Designing a minibinder for N-acetylglutamate synthase

The target is N-acetylglutamate synthase from Robiginitomaculaceae, possibly a single domain of it: MKLSLDNRVFIPVENSDNGVVSSKTRFHFWQQGIVFYADYFGGDVREGHIIGQFNDNGHGEMLYHCLTTDRDLKAGKATAKFSENQDGRLVMDLDWQWISGDESQGVSRYEEITDQELMKCPVP

The starting binder is: QSPELTSLKRVVARQGERRADRRIEEGADREEVERIVREMAERIDRAESAEEVYALRVEMRRRLQ

All structures and binding effects here are computed estimates that await experimental testing.

Problem. With the starting binder as the reference, what does Y54F in its third helix do?

Solution. It is predicted to be very damaging. Y54 rests against target H28, L118 and P122, whereas the variant has no reliable pose. Only a hydroxyl is removed, which suggests that this group matters.

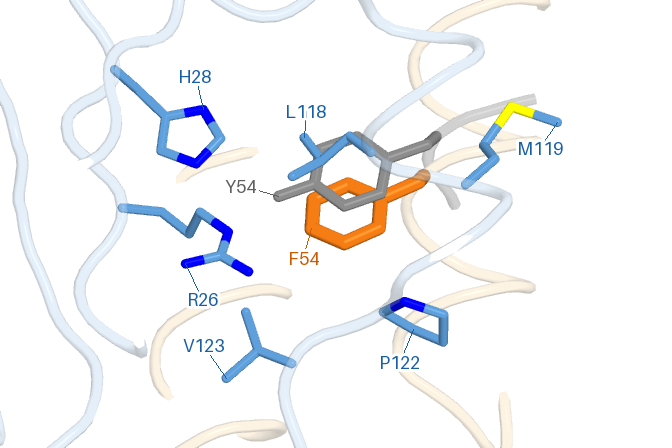
Y54F near target H28, L118 and P122, with the old side chain gray, the new one orange and target residues blue. Throughout, dashed lines are the polar contacts of just the one model drawn; a bond that most other predictions lack is treated as absent in the text.

Problem. How does E4R+E51M+V58A+R61Q fare?

Solution. It underperforms in silico. In the binder's first helix, R4 gains hydrogen bonds to the backbone of target G43 and V45. In the third, M51 trades target P122 for M119 and A58 stays on D115, but Q61 loses the salt bridge to D115. That loss may contribute, though no substitution is isolated.

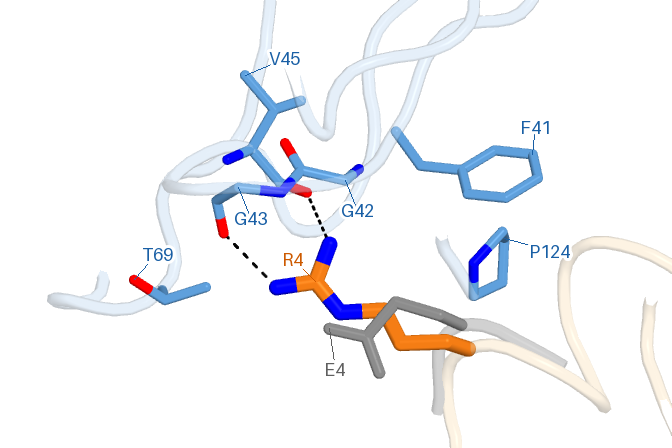
E4R near target G42, G43, V45 and P124.

Problem. What about R18F, in the first helix?

Solution. Predicted affinity is lower. R18 packs against target W30, and the phenylalanine also reaches Q31, Q32 and Y37. The broader contact does not explain the decline.

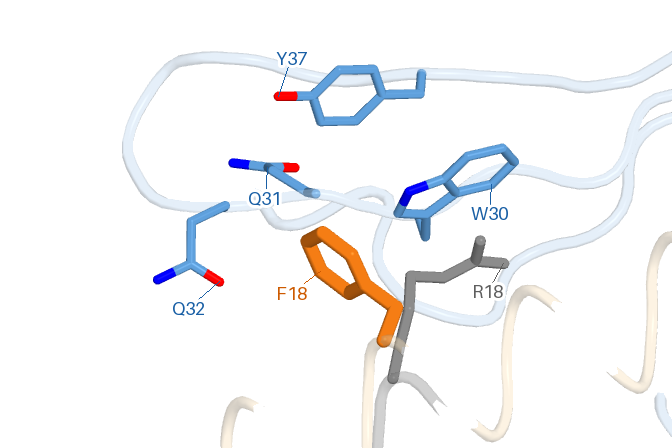
R18F with target W30, Q31, Q32 and Y37.

Problem. What happens with Q15H, in the same helix?

Solution. It is predicted to strengthen binding and becomes the reference. Q15 only grazes target N7 and H28, while histidine packs against H28 and W30 and hydrogen-bonds to D39. Binder R14 also gains a salt bridge to D39. A polar ring plausibly suits this mix of aromatic and acidic neighbours.

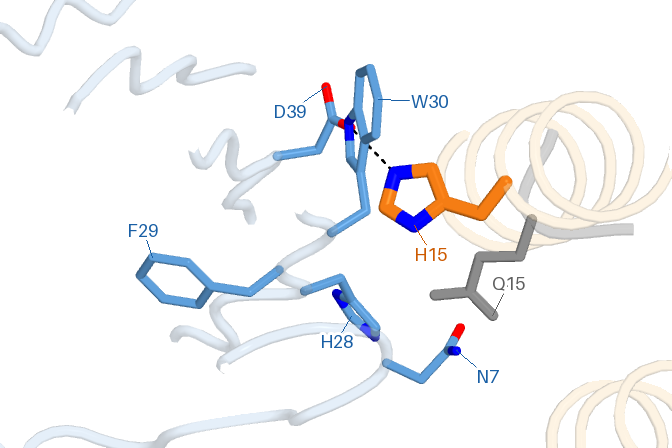
Q15H with target H28, W30 and D39.

Problem. How does P3G+V11F+R14N+E51V compare?

Solution. Predicted affinity is much lower. G3 lets go of target R46, N14 loses the D39 salt bridge, and V51 adds P122. V11 lies on target H28, D39 and F41, but F11 shifts to H28 and W30, and binder H15 loses its H28 and D39 contacts. The large ring may crowd the histidine.

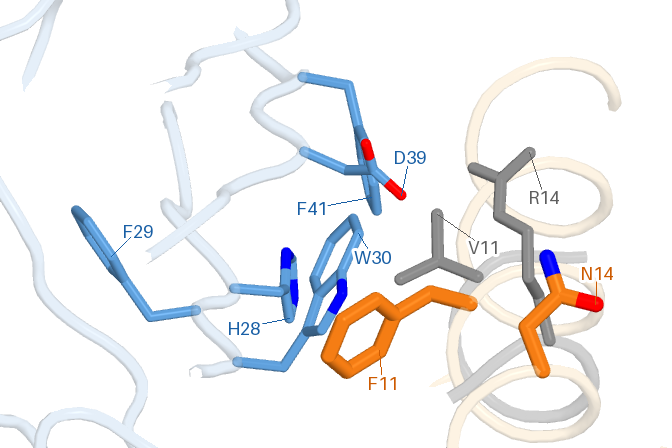
V11F+R14N near target H28, W30, D39 and F41.

Problem. What follows from E4A+L8R+R19I+R62A?

Solution. The set is predicted to be very harmful, and no dependable pose emerges. In the reference, E4 pairs with target R46 and L8 packs on F41, while R19 and R62 make little or no contact. Losing a salt bridge and putting charge in a hydrophobic contact are both possible causes.

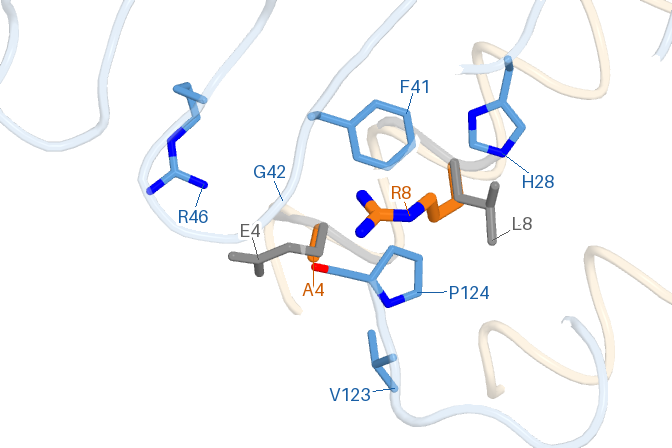
L8R+E4A laid onto the reference pose, near target F41, R46 and P124.

Problem. What does R18T do?

Solution. It is predicted to be tolerated, with no clear gain, so the reference stays. Threonine packs against target W30 as arginine does, suggesting that this contact needs neither length nor charge.

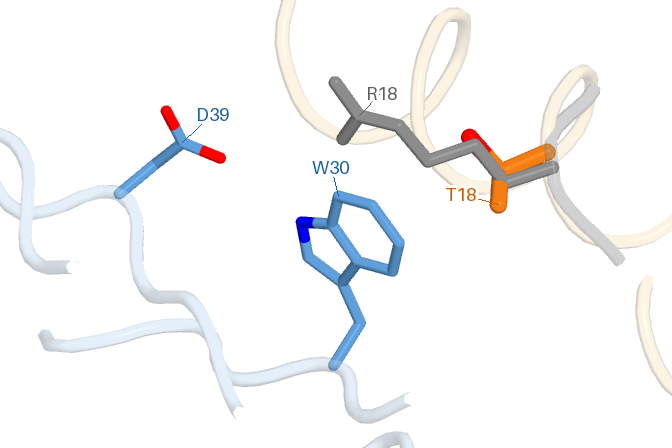
R18T with target W30 and D39.

Problem. And A55M, in the third helix?

Solution. It is predicted to be harmless but brings no advantage, and is not kept. Methionine packs against target M119, which alanine only brushes, and binder Y54 gains a hydrogen bond to target R26. The extra contact apparently adds little.

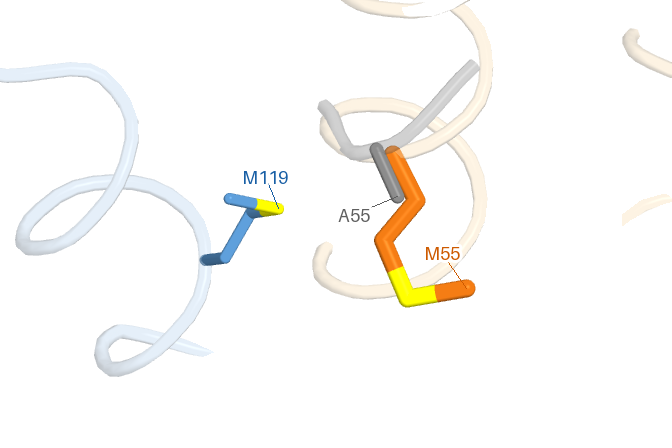
A55M beside target M119.

Problem. What does Y54F do now that the reference carries H15?

Solution. It is predicted to weaken binding sharply. Here Y54 hydrogen-bonds to target H28 and packs on H28 and L118. Phenylalanine cannot make that bond, and leaves H28 to lie on L118 and M119. The hydroxyl probably ties the third helix to the target's sheet.

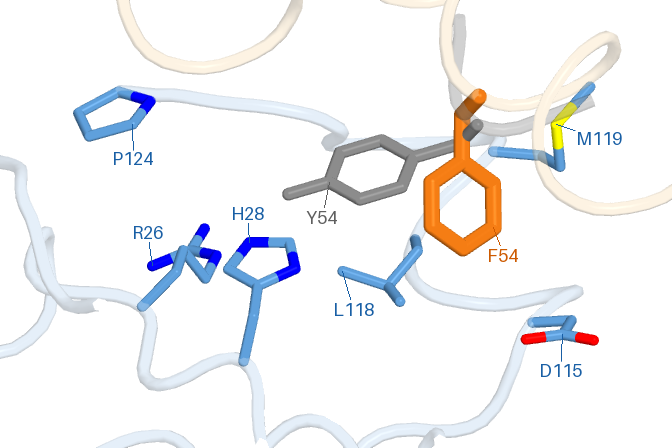
Y54F with target H28, L118 and M119.

Problem. How does R10Y+R14Q+A50L+E51L perform?

Solution. It underperforms badly in silico. The leucines spread over the target's loop from P122 to P124, and Y10, like R10, makes little contact. However, Q14 loses the D39 salt bridge, and the hydrogen bonds from binder H15 to D39 and Y54 to H28 disappear. Added packing seems not to repay these polar losses.

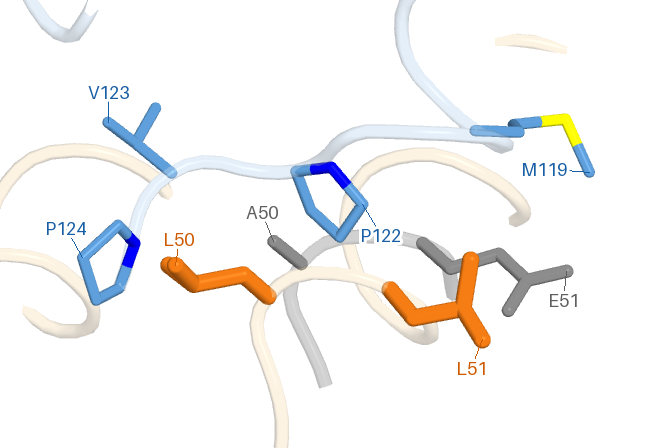
A50L+E51L near target M119, P122, V123 and P124.

Problem. What is the effect of R18I+R22K+A50E+E51Q?

Solution. The combination is predicted to be advantageous and becomes the reference. I18 stays on target W30, and K22 preserves the salt bridge to D6 and the hydrogen bond to the Q31 backbone. E50 gives up target V123, Q51 adds C121 to its M119 contact, and binder A55 settles against M119. These modest shifts do not reveal which substitution helps.

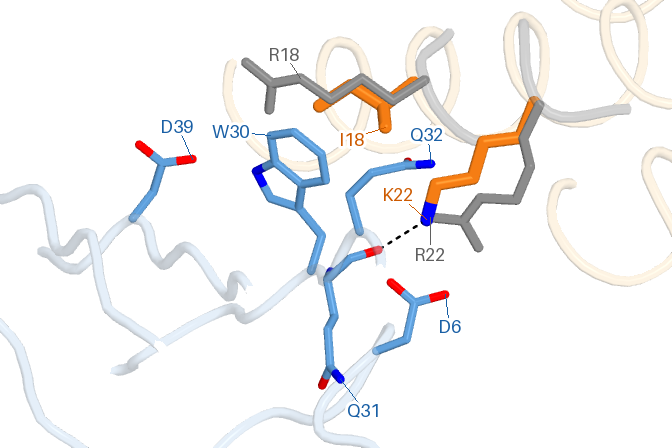
R22K+R18I with target D6, W30 and Q31.

Problem. What comes of E4G+L8N+R10Y+V11P?

Solution. Predicted affinity is far lower, with no trustworthy pose. E4 and R10 only skim the target in this reference, but L8 and V11 both cover target F41. Asparagine makes that patch more polar, and proline and glycine may destabilize the first helix.

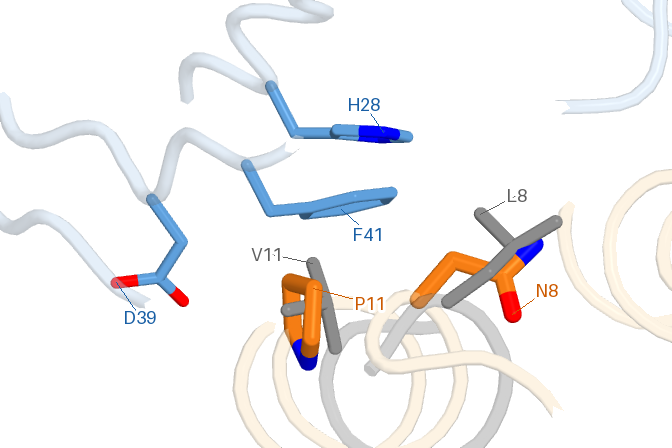
V11P+L8N near target H28, D39 and F41.

Problem. How about S7D+L8S+R14H+R61N?

Solution. This variant is predicted to be harmful. Binder D7 and S8 still touch target F41, though such polar groups probably suit its ring poorly. H14 and N61 lose the salt bridges to target D39 and D115, and binder Y54 loses its hydrogen bond to H28. Any of these could contribute.

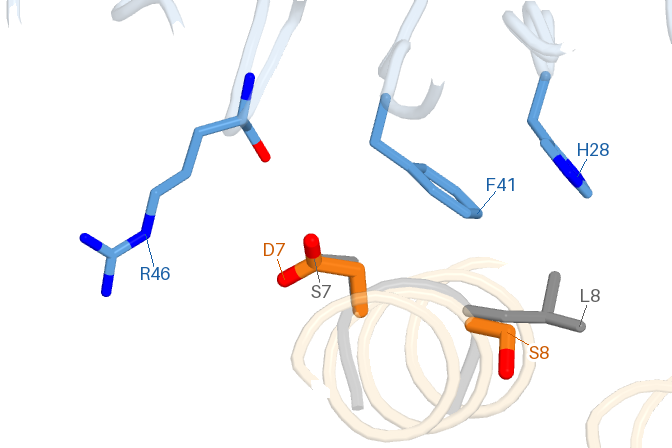
S7D+L8S near target H28, F41 and R46.

Problem. What does E4S+R10K+K22R+Y54L do?

Solution. It is predicted to weaken binding greatly. S4 gains a hydrogen bond to the backbone of target P124, K10 pairs with E47, and R22 keeps the lysine's contacts. L54 packs on target L118, M119 and P122 but abandons H28, while binder Q51 and A55 leave M119. Given Y54F, losing the tyrosine is the likeliest cause.

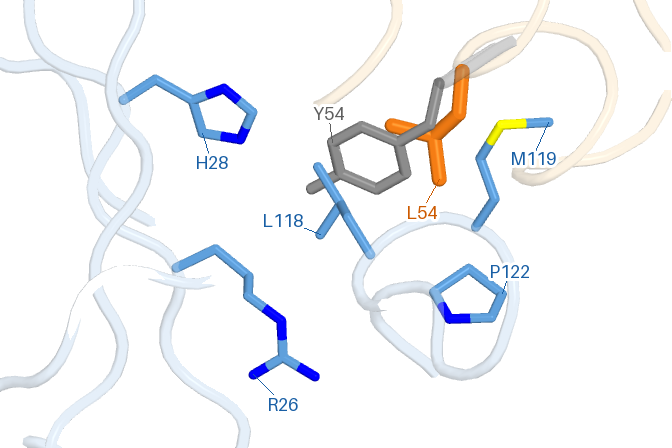
Y54L with target H28, L118, M119 and P122.

Problem. What does V58A do alone?

Solution. Predicted affinity is essentially unchanged, and the reference stands. Valine packs against target D115 and M119, which alanine scarcely reaches, so that packing appears dispensable.

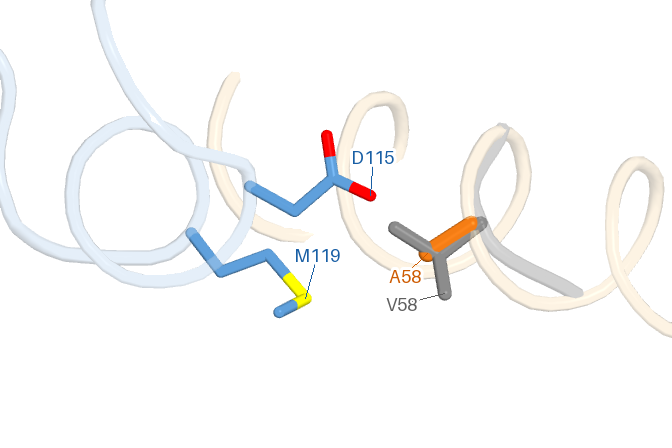
V58A with target D115 and M119.

Problem. How does S7V+V11I+V58A+R61F fare?

Solution. It outperforms in silico and becomes the reference. Binder V7 touches target E47 as well as F41, I11 keeps H28, D39 and F41, and binder R10 gains a salt bridge to E47. A58 touches D115, while F61 stays on target N7 and gives up the D115 salt bridge. Since V58A alone is neutral, the gain probably involves the other substitutions, perhaps through better hydrophobic cover of F41.

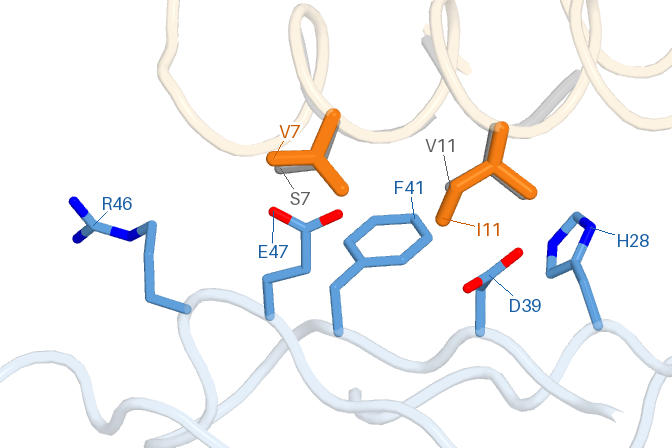
V11I+S7V with target H28, D39, F41 and E47.

Problem. What happens with P3L+E4K+L8Y+I11L?

Solution. The variant is predicted to be severely damaging and has no convincing pose. In the reference, P3 rests on target R46, and E4, L8 and I11 all meet F41. The new shapes may fit this patch poorly, and lysine may be repelled by R46, but the effects cannot be separated.

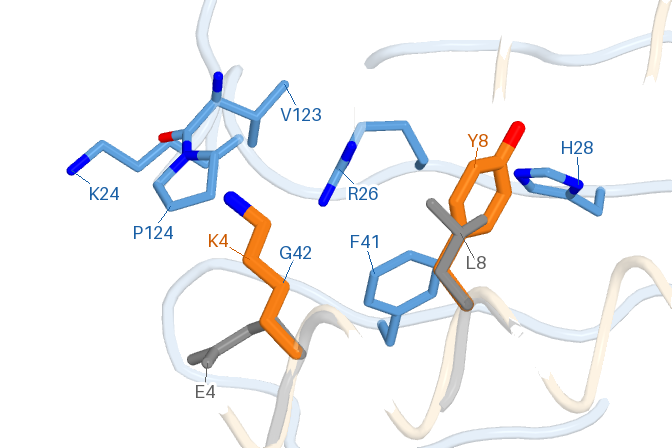
E4K+L8Y laid onto the reference pose, near target H28, F41 and G42.

Problem. What about R14F+K22T+E50I+Y54Q?

Solution. It underperforms heavily in silico, and no pose can be assigned with confidence. The substitutions remove the charges that pair binder R14, K22 and E50 with target D39, D6 and R26 in the reference, along with the tyrosine at H28. Losing these anchors together probably explains the result.

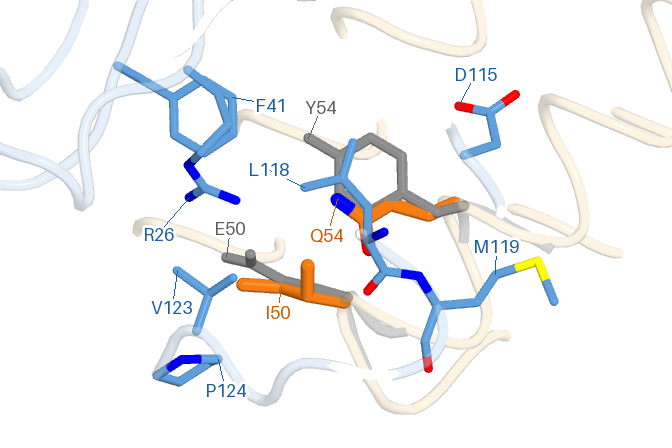
Y54Q+E50I laid onto the reference pose, near target R26, L118 and V123.

The best design carries S7V+V11I+Q15H+R18I+R22K+A50E+E51Q+V58A+R61F. It has a confidently modelled interface and far outperforms the start in silico: QSPELTVLKRIVARHGEIRADKRIEEGADREEVERIVREMAERIDRAESEQEVYALRAEMFRRLQ

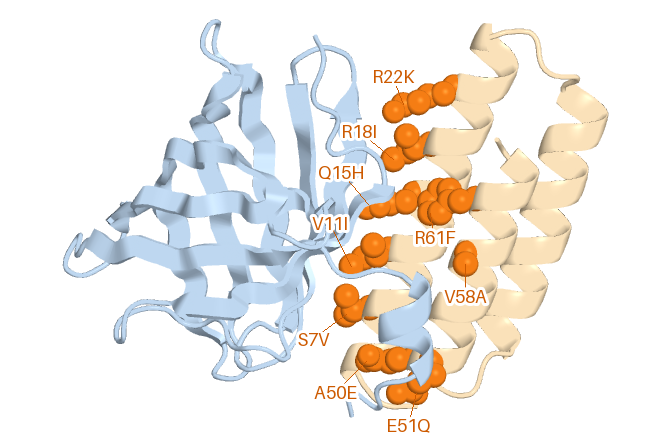
The final complex, with the target pale blue, the binder pale orange and side chains that differ from the start as orange spheres.

The predictions favor a binder that holds target H28 from both interface helices. The clearest evidence is for tyrosine at binder position 54, which packs on H28 and L118 and hydrogen-bonds to H28, and histidine at 15, which bridges H28, W30 and D39.

Around target F41, they favor the aliphatic side chains of binder V7, L8 and I11 in an intact helix. They also favor keeping R14 opposite target D39 and a positive charge at 22 opposite D6, while binder R10, E50 and R57 pair with target E47, R26 and D115. These preferences are less certain, resting on combined substitutions or contacts alone.

Binder position 18 accepts arginine, threonine or isoleucine against target W30, positions 55 and 58 need no more than alanine, and the salt bridge from 61 is expendable. The predictions argue against replacing Y54, placing phenylalanine at 18 and, more tentatively, putting polar residues at 8 or a ring at 11. Extra packing is not expected to pay when it costs the polar contacts to target H28 and D39.